The target is a transcriptional regulator from Bacilli, possibly just one domain of it.

Target sequence: MQGDGTLKKRYDYLDNEEQVLEKKVQEMQARLDFLRFKKWYYKTSVEAGTEAIHFTPGTNFVDPTTHDQYKEKLRETSDIHDLIDL

Starting nanobody, numbered sequentially: QVQLVESGGGPVEAGGSLRLSCAASGRTSSNYVMAWFRQAPGKEREFLSVLLVSVGLTSIADSVKGRFTMSRDPAKITVYLQMNGLKPEDTAVYYCAARRVGYYYPASDPEKYDDWGQGTQVTVSS

This is the structural model for those sequences.
Amino acid sequence: MQGDGTLKKRYDYLDNEEQVLEKKVQEMQARLDFLRFKKWYYKTSVEAGTEAIHFTPGTNFVDPTTHDQYKEKLRETSDIHDLIDL
Amino acid sequence: QVQLVESGGGPVEAGGSLRLSCAASGRTSSNYVMAWFRQAPGKEREFLSVLLVSVGLTSIADSVKGRFTMSRDPAKITVYLQMNGLKPEDTAVYYCAARRVGYYYPASDPEKYDDWGQGTQVTVSS
């Protein structure tokens, strides 16, 4: 049986499988992060009784800084569920 | 519950400006909503603005947007209503109100607010 040539091919196969799986994990984490932002957005809207707290003043459009406000609160939070759960 | 005291009302000429203040005392936590309402003679209370204390975000009613702004002092439990371009139609008693956060409570519904100030009169002359 071929030693070094076969061993490297077997390693390269596993290395590729690891990279594919890491990409999938990163994609799922990104989706979870976005969902958590939307939970915060609607949690605060429910608490205020209006989504308009997130609008640029004088408009009905979401303020472009809204996500940055969330990230600031997230950095200050030790348990994310205190921030995003009703 | 919180105690609310409004100030800053008075007579003003049309086109002028006033800043109303509402000082809150008592049980003060981040789980509160504060709002401004007004009531003209013979009319129902009108919603003007809301503040969610936990995040410091506000909204202003369409009828006064561009002229009125709600804000707060982050160091104190005090909210403000800055009123610019005042018109005779703005003549009313202005009220500060507060409630705890809750589910399914429209910001504009005065019956959902537990604590009210005594009001401050704004009179706009032409």

The structures and binding effects here are model predictions, and experiments might show otherwise.

The first design combines Leu52→Val in CDR2 with Tyr103→Arg in CDR3. Leu52 rests against target Thr44, Glu47 and Ala48, and Tyr103 against target Leu86. By the model, this design is far less likely to bind, and the start remains the parent sequence. No reliable pose emerges. Valine may be too short to reach the target helix, though the substitutions are not separated.

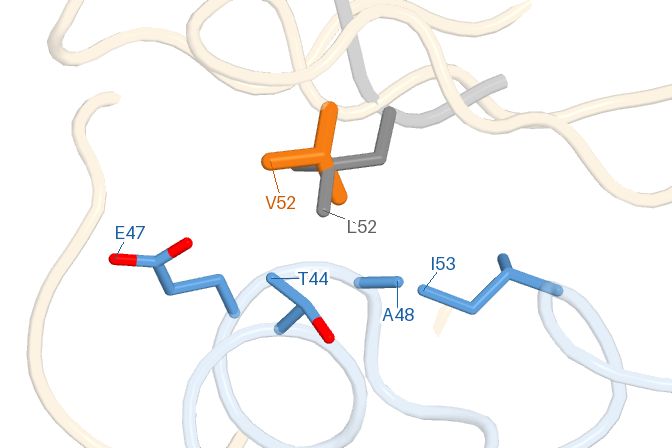
Leu52→Val near target Thr44, Glu47, Ala48 and Ile53, with the old side chain gray, the new one orange and target residues blue. The close-ups each come from a single predicted structure, whose polar contacts are dashed; the text counts only contacts that most of the models share.

Leu57→Asn and Thr58→Tyr come next, both in CDR2. Leu57 only grazes target Ile53, His54 and Gln69, and Thr58 grazes target Ala52 and Ile53. The model finds the pair more likely to bind, making this the parent sequence. Asn57 lies against target Ile53 and hydrogen-bonds to its backbone and to Gln69. Tyr58 meets target Pro57, and binder Val55 gains target Trp40. An amide among polar partners and a ring against proline could both help.

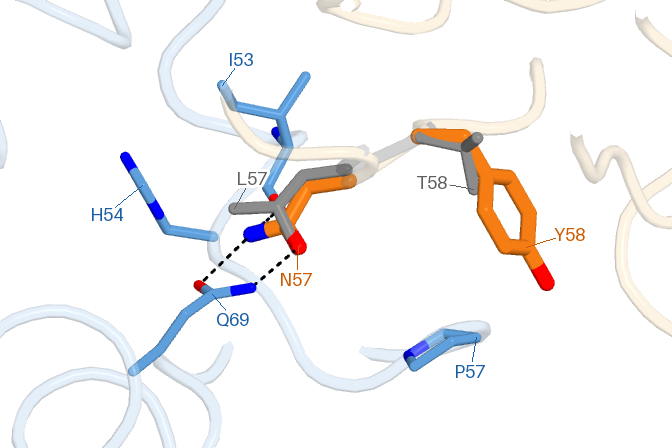
Leu57→Asn and Thr58→Tyr with target Ile53, His54, Pro57 and Gln69.

Val55→Ser changes a CDR2 residue that sits against target Trp40 and Thr44. Binding becomes far less likely in the model, so valine stays. The complex has no dependable pose, probably because a small polar side chain covers the tryptophan poorly.

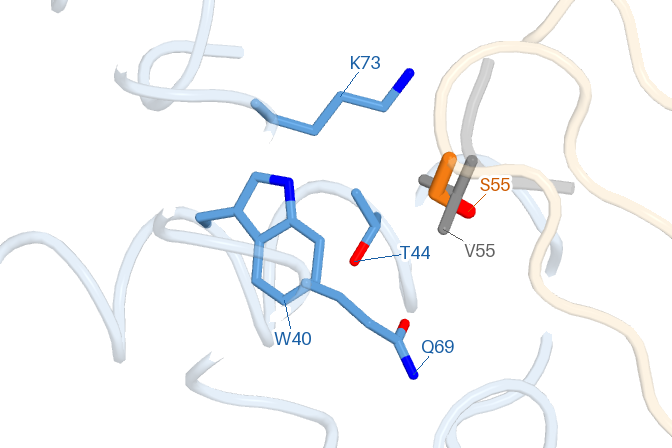
Val55→Ser with target Trp40, Thr44, Gln69 and Lys73.

Asn57→Gly removes the side chain from the residue that hydrogen-bonds to target Ile53 and Gln69. The design is less likely to bind, by the model, and is dropped. Gly57 merely brushes target Ile53. Binder Ser59 loses target Ile53 and binder Tyr103 loses target Leu86, although binder Tyr104 gains target Val46. This suggests that asparagine helps anchor the loop.

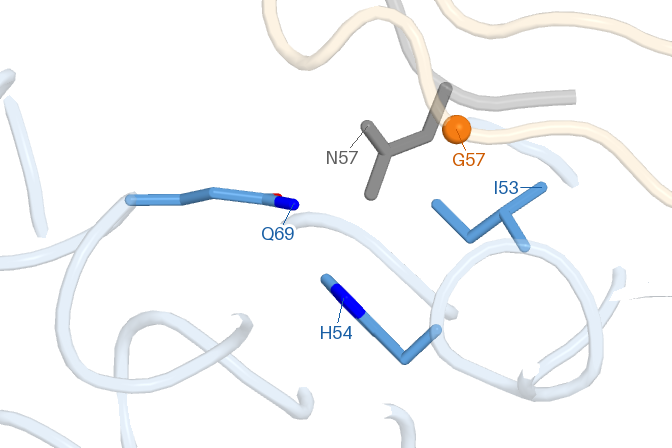
Asn57→Gly with target Ile53, His54 and Gln69.

Another design joins Tyr58→Phe, Ser59→Arg and Arg99→Phe. In CDR2, Tyr58 touches target Pro57, and Ser59 touches target Ala52 and Ile53. In CDR3, Arg99 hydrogen-bonds to the backbone of target Glu47 and Ala48. The model rates binding far less likely, and the parent sequence stands. With no trustworthy pose, the cause is uncertain, but phenylalanine cannot supply arginine's hydrogen bonds, and Arg59 may be too bulky.

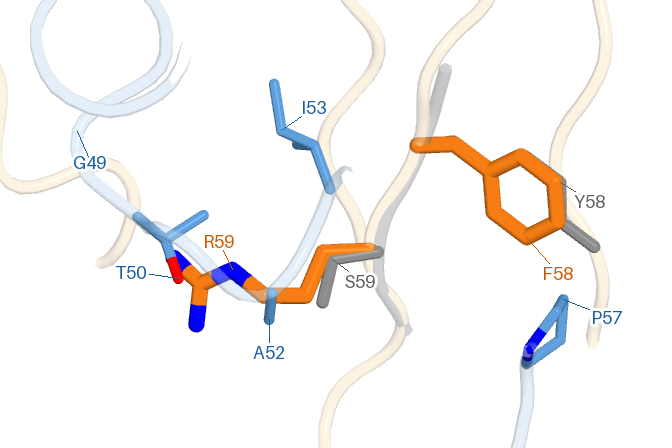
Ser59→Arg and Tyr58→Phe laid onto the parent's pose, with target Gly49, Thr50, Ala52, Ile53 and Pro57.

Asn57→Pro and Arg99→Lys alter two hydrogen-bonding residues, the first partnered with target Ile53 and Gln69, the second with target Glu47 and Ala48. This pair is far less likely to bind in the model and is set aside. No pose is convincing. Proline has no hydrogen to donate and restricts the backbone, while lysine keeps the charge but lacks arginine's broad array of donors. Either could be responsible.

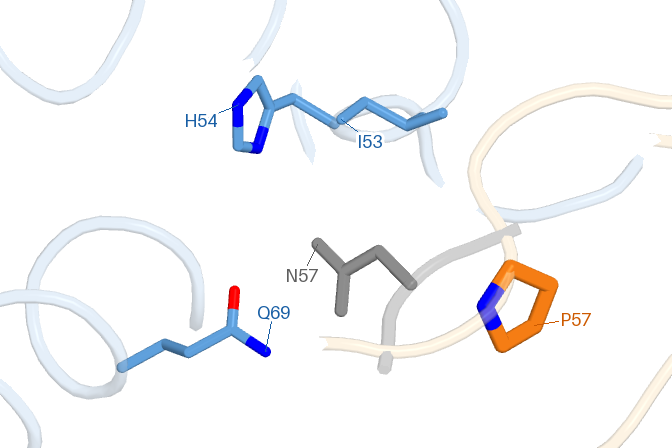
Asn57→Pro laid onto the parent's pose, with target Ile53, His54 and Gln69.

Leu52→Gly is tried with Gly102→Phe and Tyr103→Phe. Leu52 now contacts target Thr44, Glu47 and Ile53. In CDR3, Gly102 skims target Val46 and Glu47, and Tyr103 touches target Leu86. By the model, binding is much less likely, so none is kept. The pose is unresolved. Removing leucine may leave a cavity, and a ring at binder position 102 may crowd the loop.

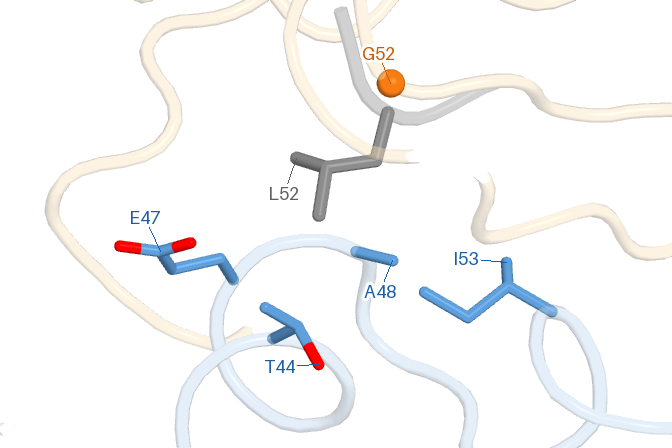
Leu52→Gly laid onto the parent's pose, with target Thr44, Glu47, Ala48 and Ile53.

Ser59→Ile enlarges the residue lying against target Ala52 and Ile53. This single substitution makes binding far less likely, according to the model, and serine is retained. The binder cannot be placed with confidence. Although its target neighbors are nonpolar, the position seems to have little room, which would also fit the arginine design.

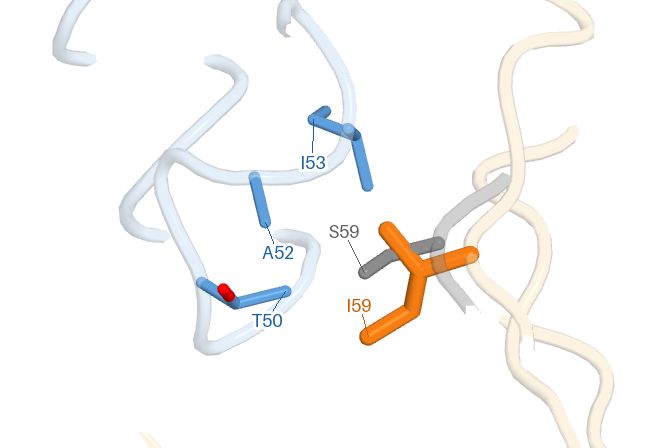
Ser59→Ile with target Thr50, Ala52 and Ile53.

Leu52→Met and Tyr103→Gly replace the residues facing the target's Thr44, Glu47 and Ile53 patch and its Leu86, respectively. The model judges the design far less likely to bind, leaving the parent sequence unchanged. It gives no reliable pose. Methionine may not reproduce leucine's branched shape, or glycine may loosen CDR3.

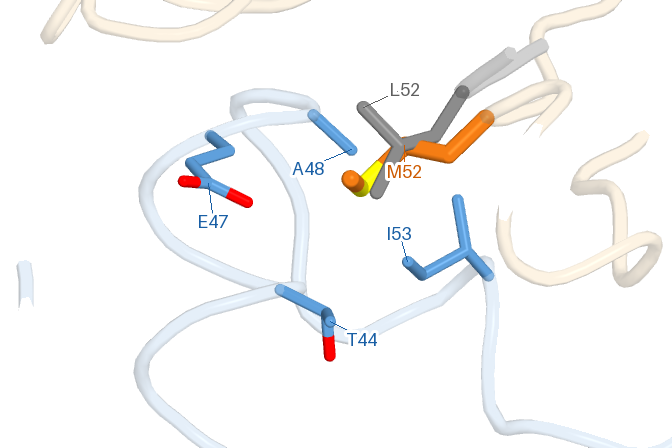
Leu52→Met with target Thr44, Glu47, Ala48 and Ile53.

Val101→Tyr puts a ring where a small CDR3 side chain leans on target Glu47. The modelled design is less likely to bind and is not carried forward. Its pose is uncertain, but the space beside the glutamate may suit a compact residue better.

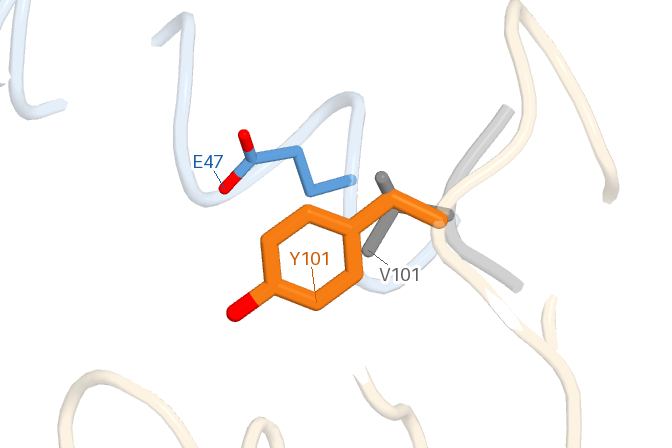
Val101→Tyr with target Glu47.

Tyr32→Arg, Val101→Arg and Ala107→Val are made together. Tyr32, in CDR1, has no lasting target contact, and Val101 touches target Glu47. Ala107, in CDR3, sits against target Gly49 and Thr50, with a backbone-to-backbone hydrogen bond to Gly49. Binding is far less likely by the model, and all three are discarded. No dependable pose results. Valine might push the paired backbones apart, or Arg101 might be too large despite the nearby negative charge.

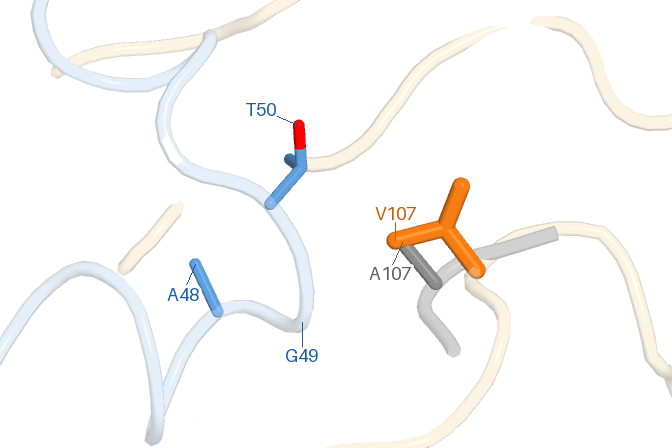
Ala107→Val with target Ala48, Gly49 and Thr50.

Tyr105→Arg changes a CDR3 residue in only glancing contact with target Ala48 and Gly49. The model considers this design more likely to bind, and it becomes the parent sequence. Arg105 is just as peripheral, while binder Tyr104 gains target Gly49 and binder Tyr103 loses target Leu86. The loop may settle differently, but arginine's own contacts do not explain the gain.

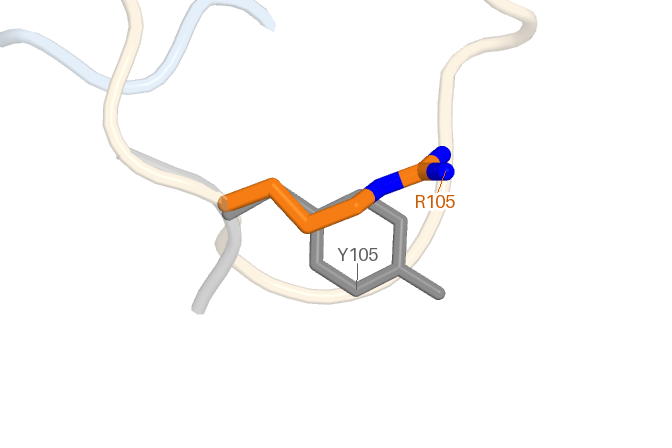
Tyr105→Arg, with no target residue close enough to be drawn.

Tyr104→Phe removes the hydroxyl from a CDR3 ring lying on target Val46 and Gly49. The design is about as likely to bind, by the model, and the parent sequence is kept. Phe104 makes the same contacts, so the hydroxyl appears dispensable.

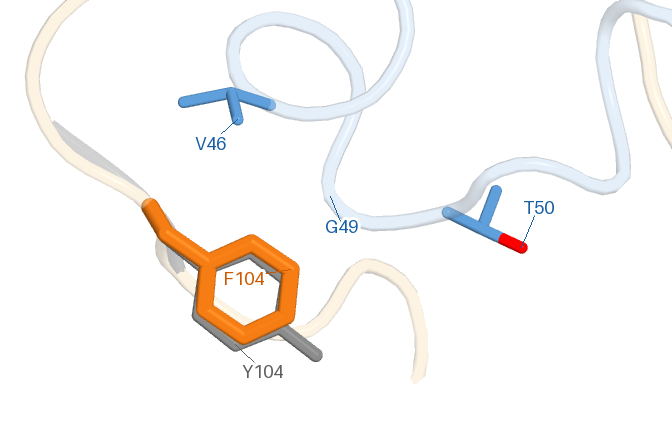
Tyr104→Phe with target Val46, Gly49 and Thr50.

Val33→His alters a CDR1 residue that lightly touches target Glu47 and Ala48. In the model, binding turns far less likely, so valine remains. There is no credible pose. Such slight contacts do not explain the loss, though a larger polar ring might disturb neighboring binder loops.

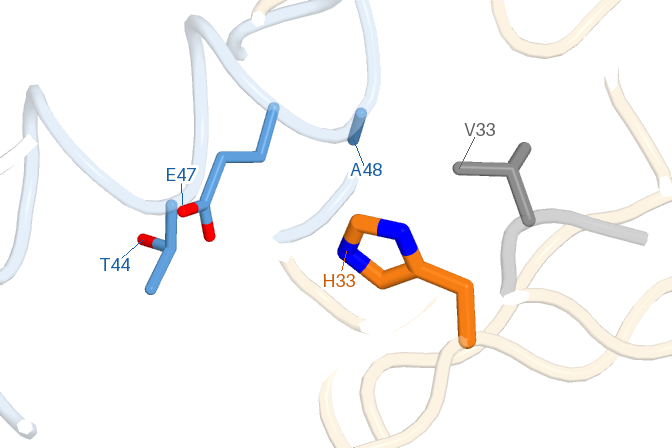
Val33→His with target Thr44, Glu47 and Ala48.

Leu52→Phe accompanies Arg99→Glu. Leu52 nestles among target Thr44, Glu47, Ala48 and Ile53, and Arg99 hydrogen-bonds to the backbone of target Glu47 and Ala48. The model makes this design far less likely to bind, and it is dropped. Its pose is unresolved. Phenylalanine may overfill the site, and glutamate would face backbone oxygens with a negative charge and no donors.

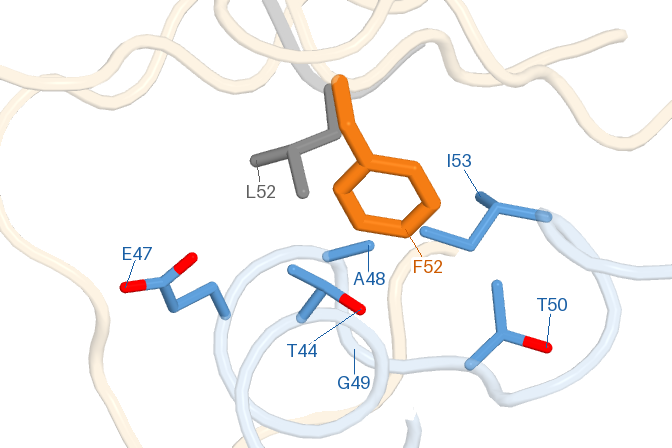
Leu52→Phe laid onto the parent's pose, with target Thr44, Glu47, Ala48, Gly49, Thr50 and Ile53.

Val55→Ile is combined with Tyr103→Arg and Tyr104→Phe. Val55 touches target Trp40 and Thr44, Tyr103 now only grazes target Val46, and Tyr104 covers target Val46 and Gly49. This design is more likely to bind, by the model, and takes over as the parent sequence. Ile55 keeps valine's contacts, adds target Lys73 and hydrogen-bonds through its backbone to target Gln69. Arg103 has no steady partner, and Phe104 keeps the ring contacts. Isoleucine's extra carbon is a plausible source of the gain, though it is not tested alone.

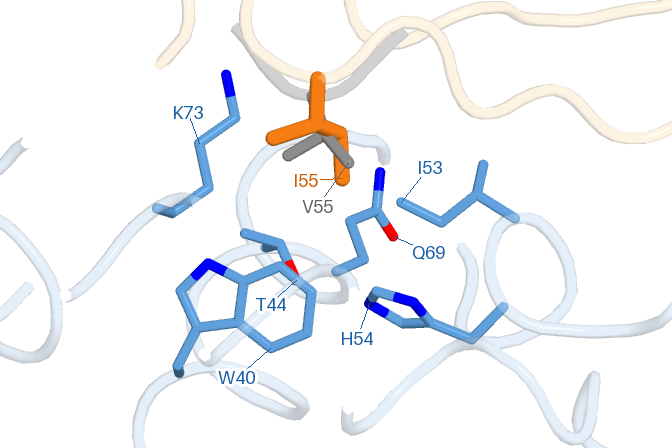
Val55→Ile with target Trp40, Thr44, Ile53, His54, Gln69 and Lys73.

Arg103→Asp and Phe104→Tyr reverse the charge of a residue without steady target contact and restore the hydroxyl beside target Val46 and Gly49. The model finds binding about equally likely, so the parent sequence holds. Asp103 also lacks a partner, and Tyr104 touches the same residues. Neither the charge nor the hydroxyl seems to matter much here.

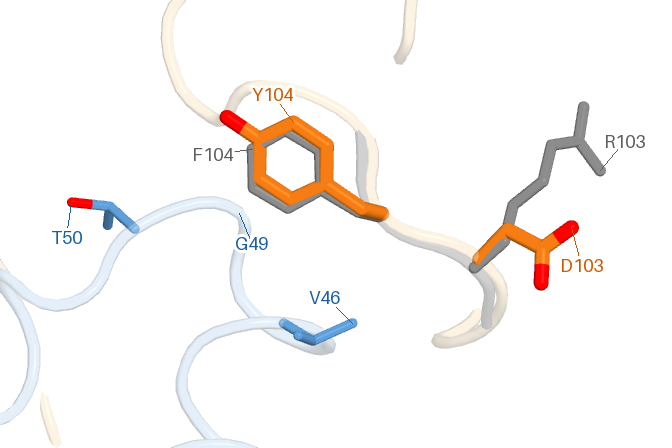
Phe104→Tyr and Arg103→Asp with target Val46, Gly49 and Thr50.

The best design carries Val55→Ile, Leu57→Asn, Thr58→Tyr, Tyr103→Arg, Tyr104→Phe and Tyr105→Arg. By the model, it is far more likely to bind than the start, with moderate confidence in its interface.

Final sequence: QVQLVESGGGPVEAGGSLRLSCAASGRTSSNYVMAWFRQAPGKEREFLSVLLVSIGNYSIADSVKGRFTMSRDPAKITVYLQMNGLKPEDTAVYYCAARRVGRFRPASDPEKYDDWGQGTQVTVSS

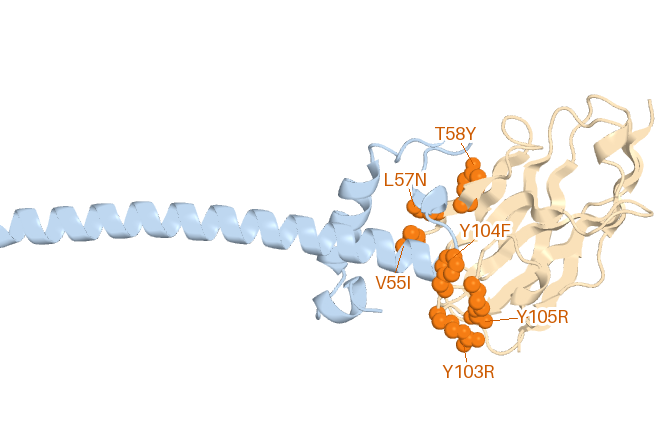
The final complex, with the target pale blue, the binder pale orange and side chains that differ from the start as orange spheres.

The predictions favor a binder that closely follows the target from Trp40 to Gly58, with support from target Gln69 and Lys73. In CDR2, they favor branched nonpolar side chains at Leu52 and Ile55 against the helical surface, Asn57 hydrogen-bonding to target Ile53, His54 and Gln69, a ring at 58 against target Pro57, and a small Ser59. Binder Ser54 adds a backbone hydrogen bond to target Lys73, and framework Lys65 touches target Gly58.

In CDR3, they favor Arg99 bonding to the backbone of target Glu47 and Ala48, a compact Val101, either phenylalanine or tyrosine at 104, and a small Ala107 paired with target Gly49. Arginine is preferred to tyrosine at 105 for unclear reasons, and 103 accepts either charge in the final setting.

The predictions argue against serine at binder position 55, glycine at 57, and larger side chains at 33, 59 and 101. Replacing Leu52, Arg99 or Ala107 also looks risky, although each is changed only alongside other substitutions.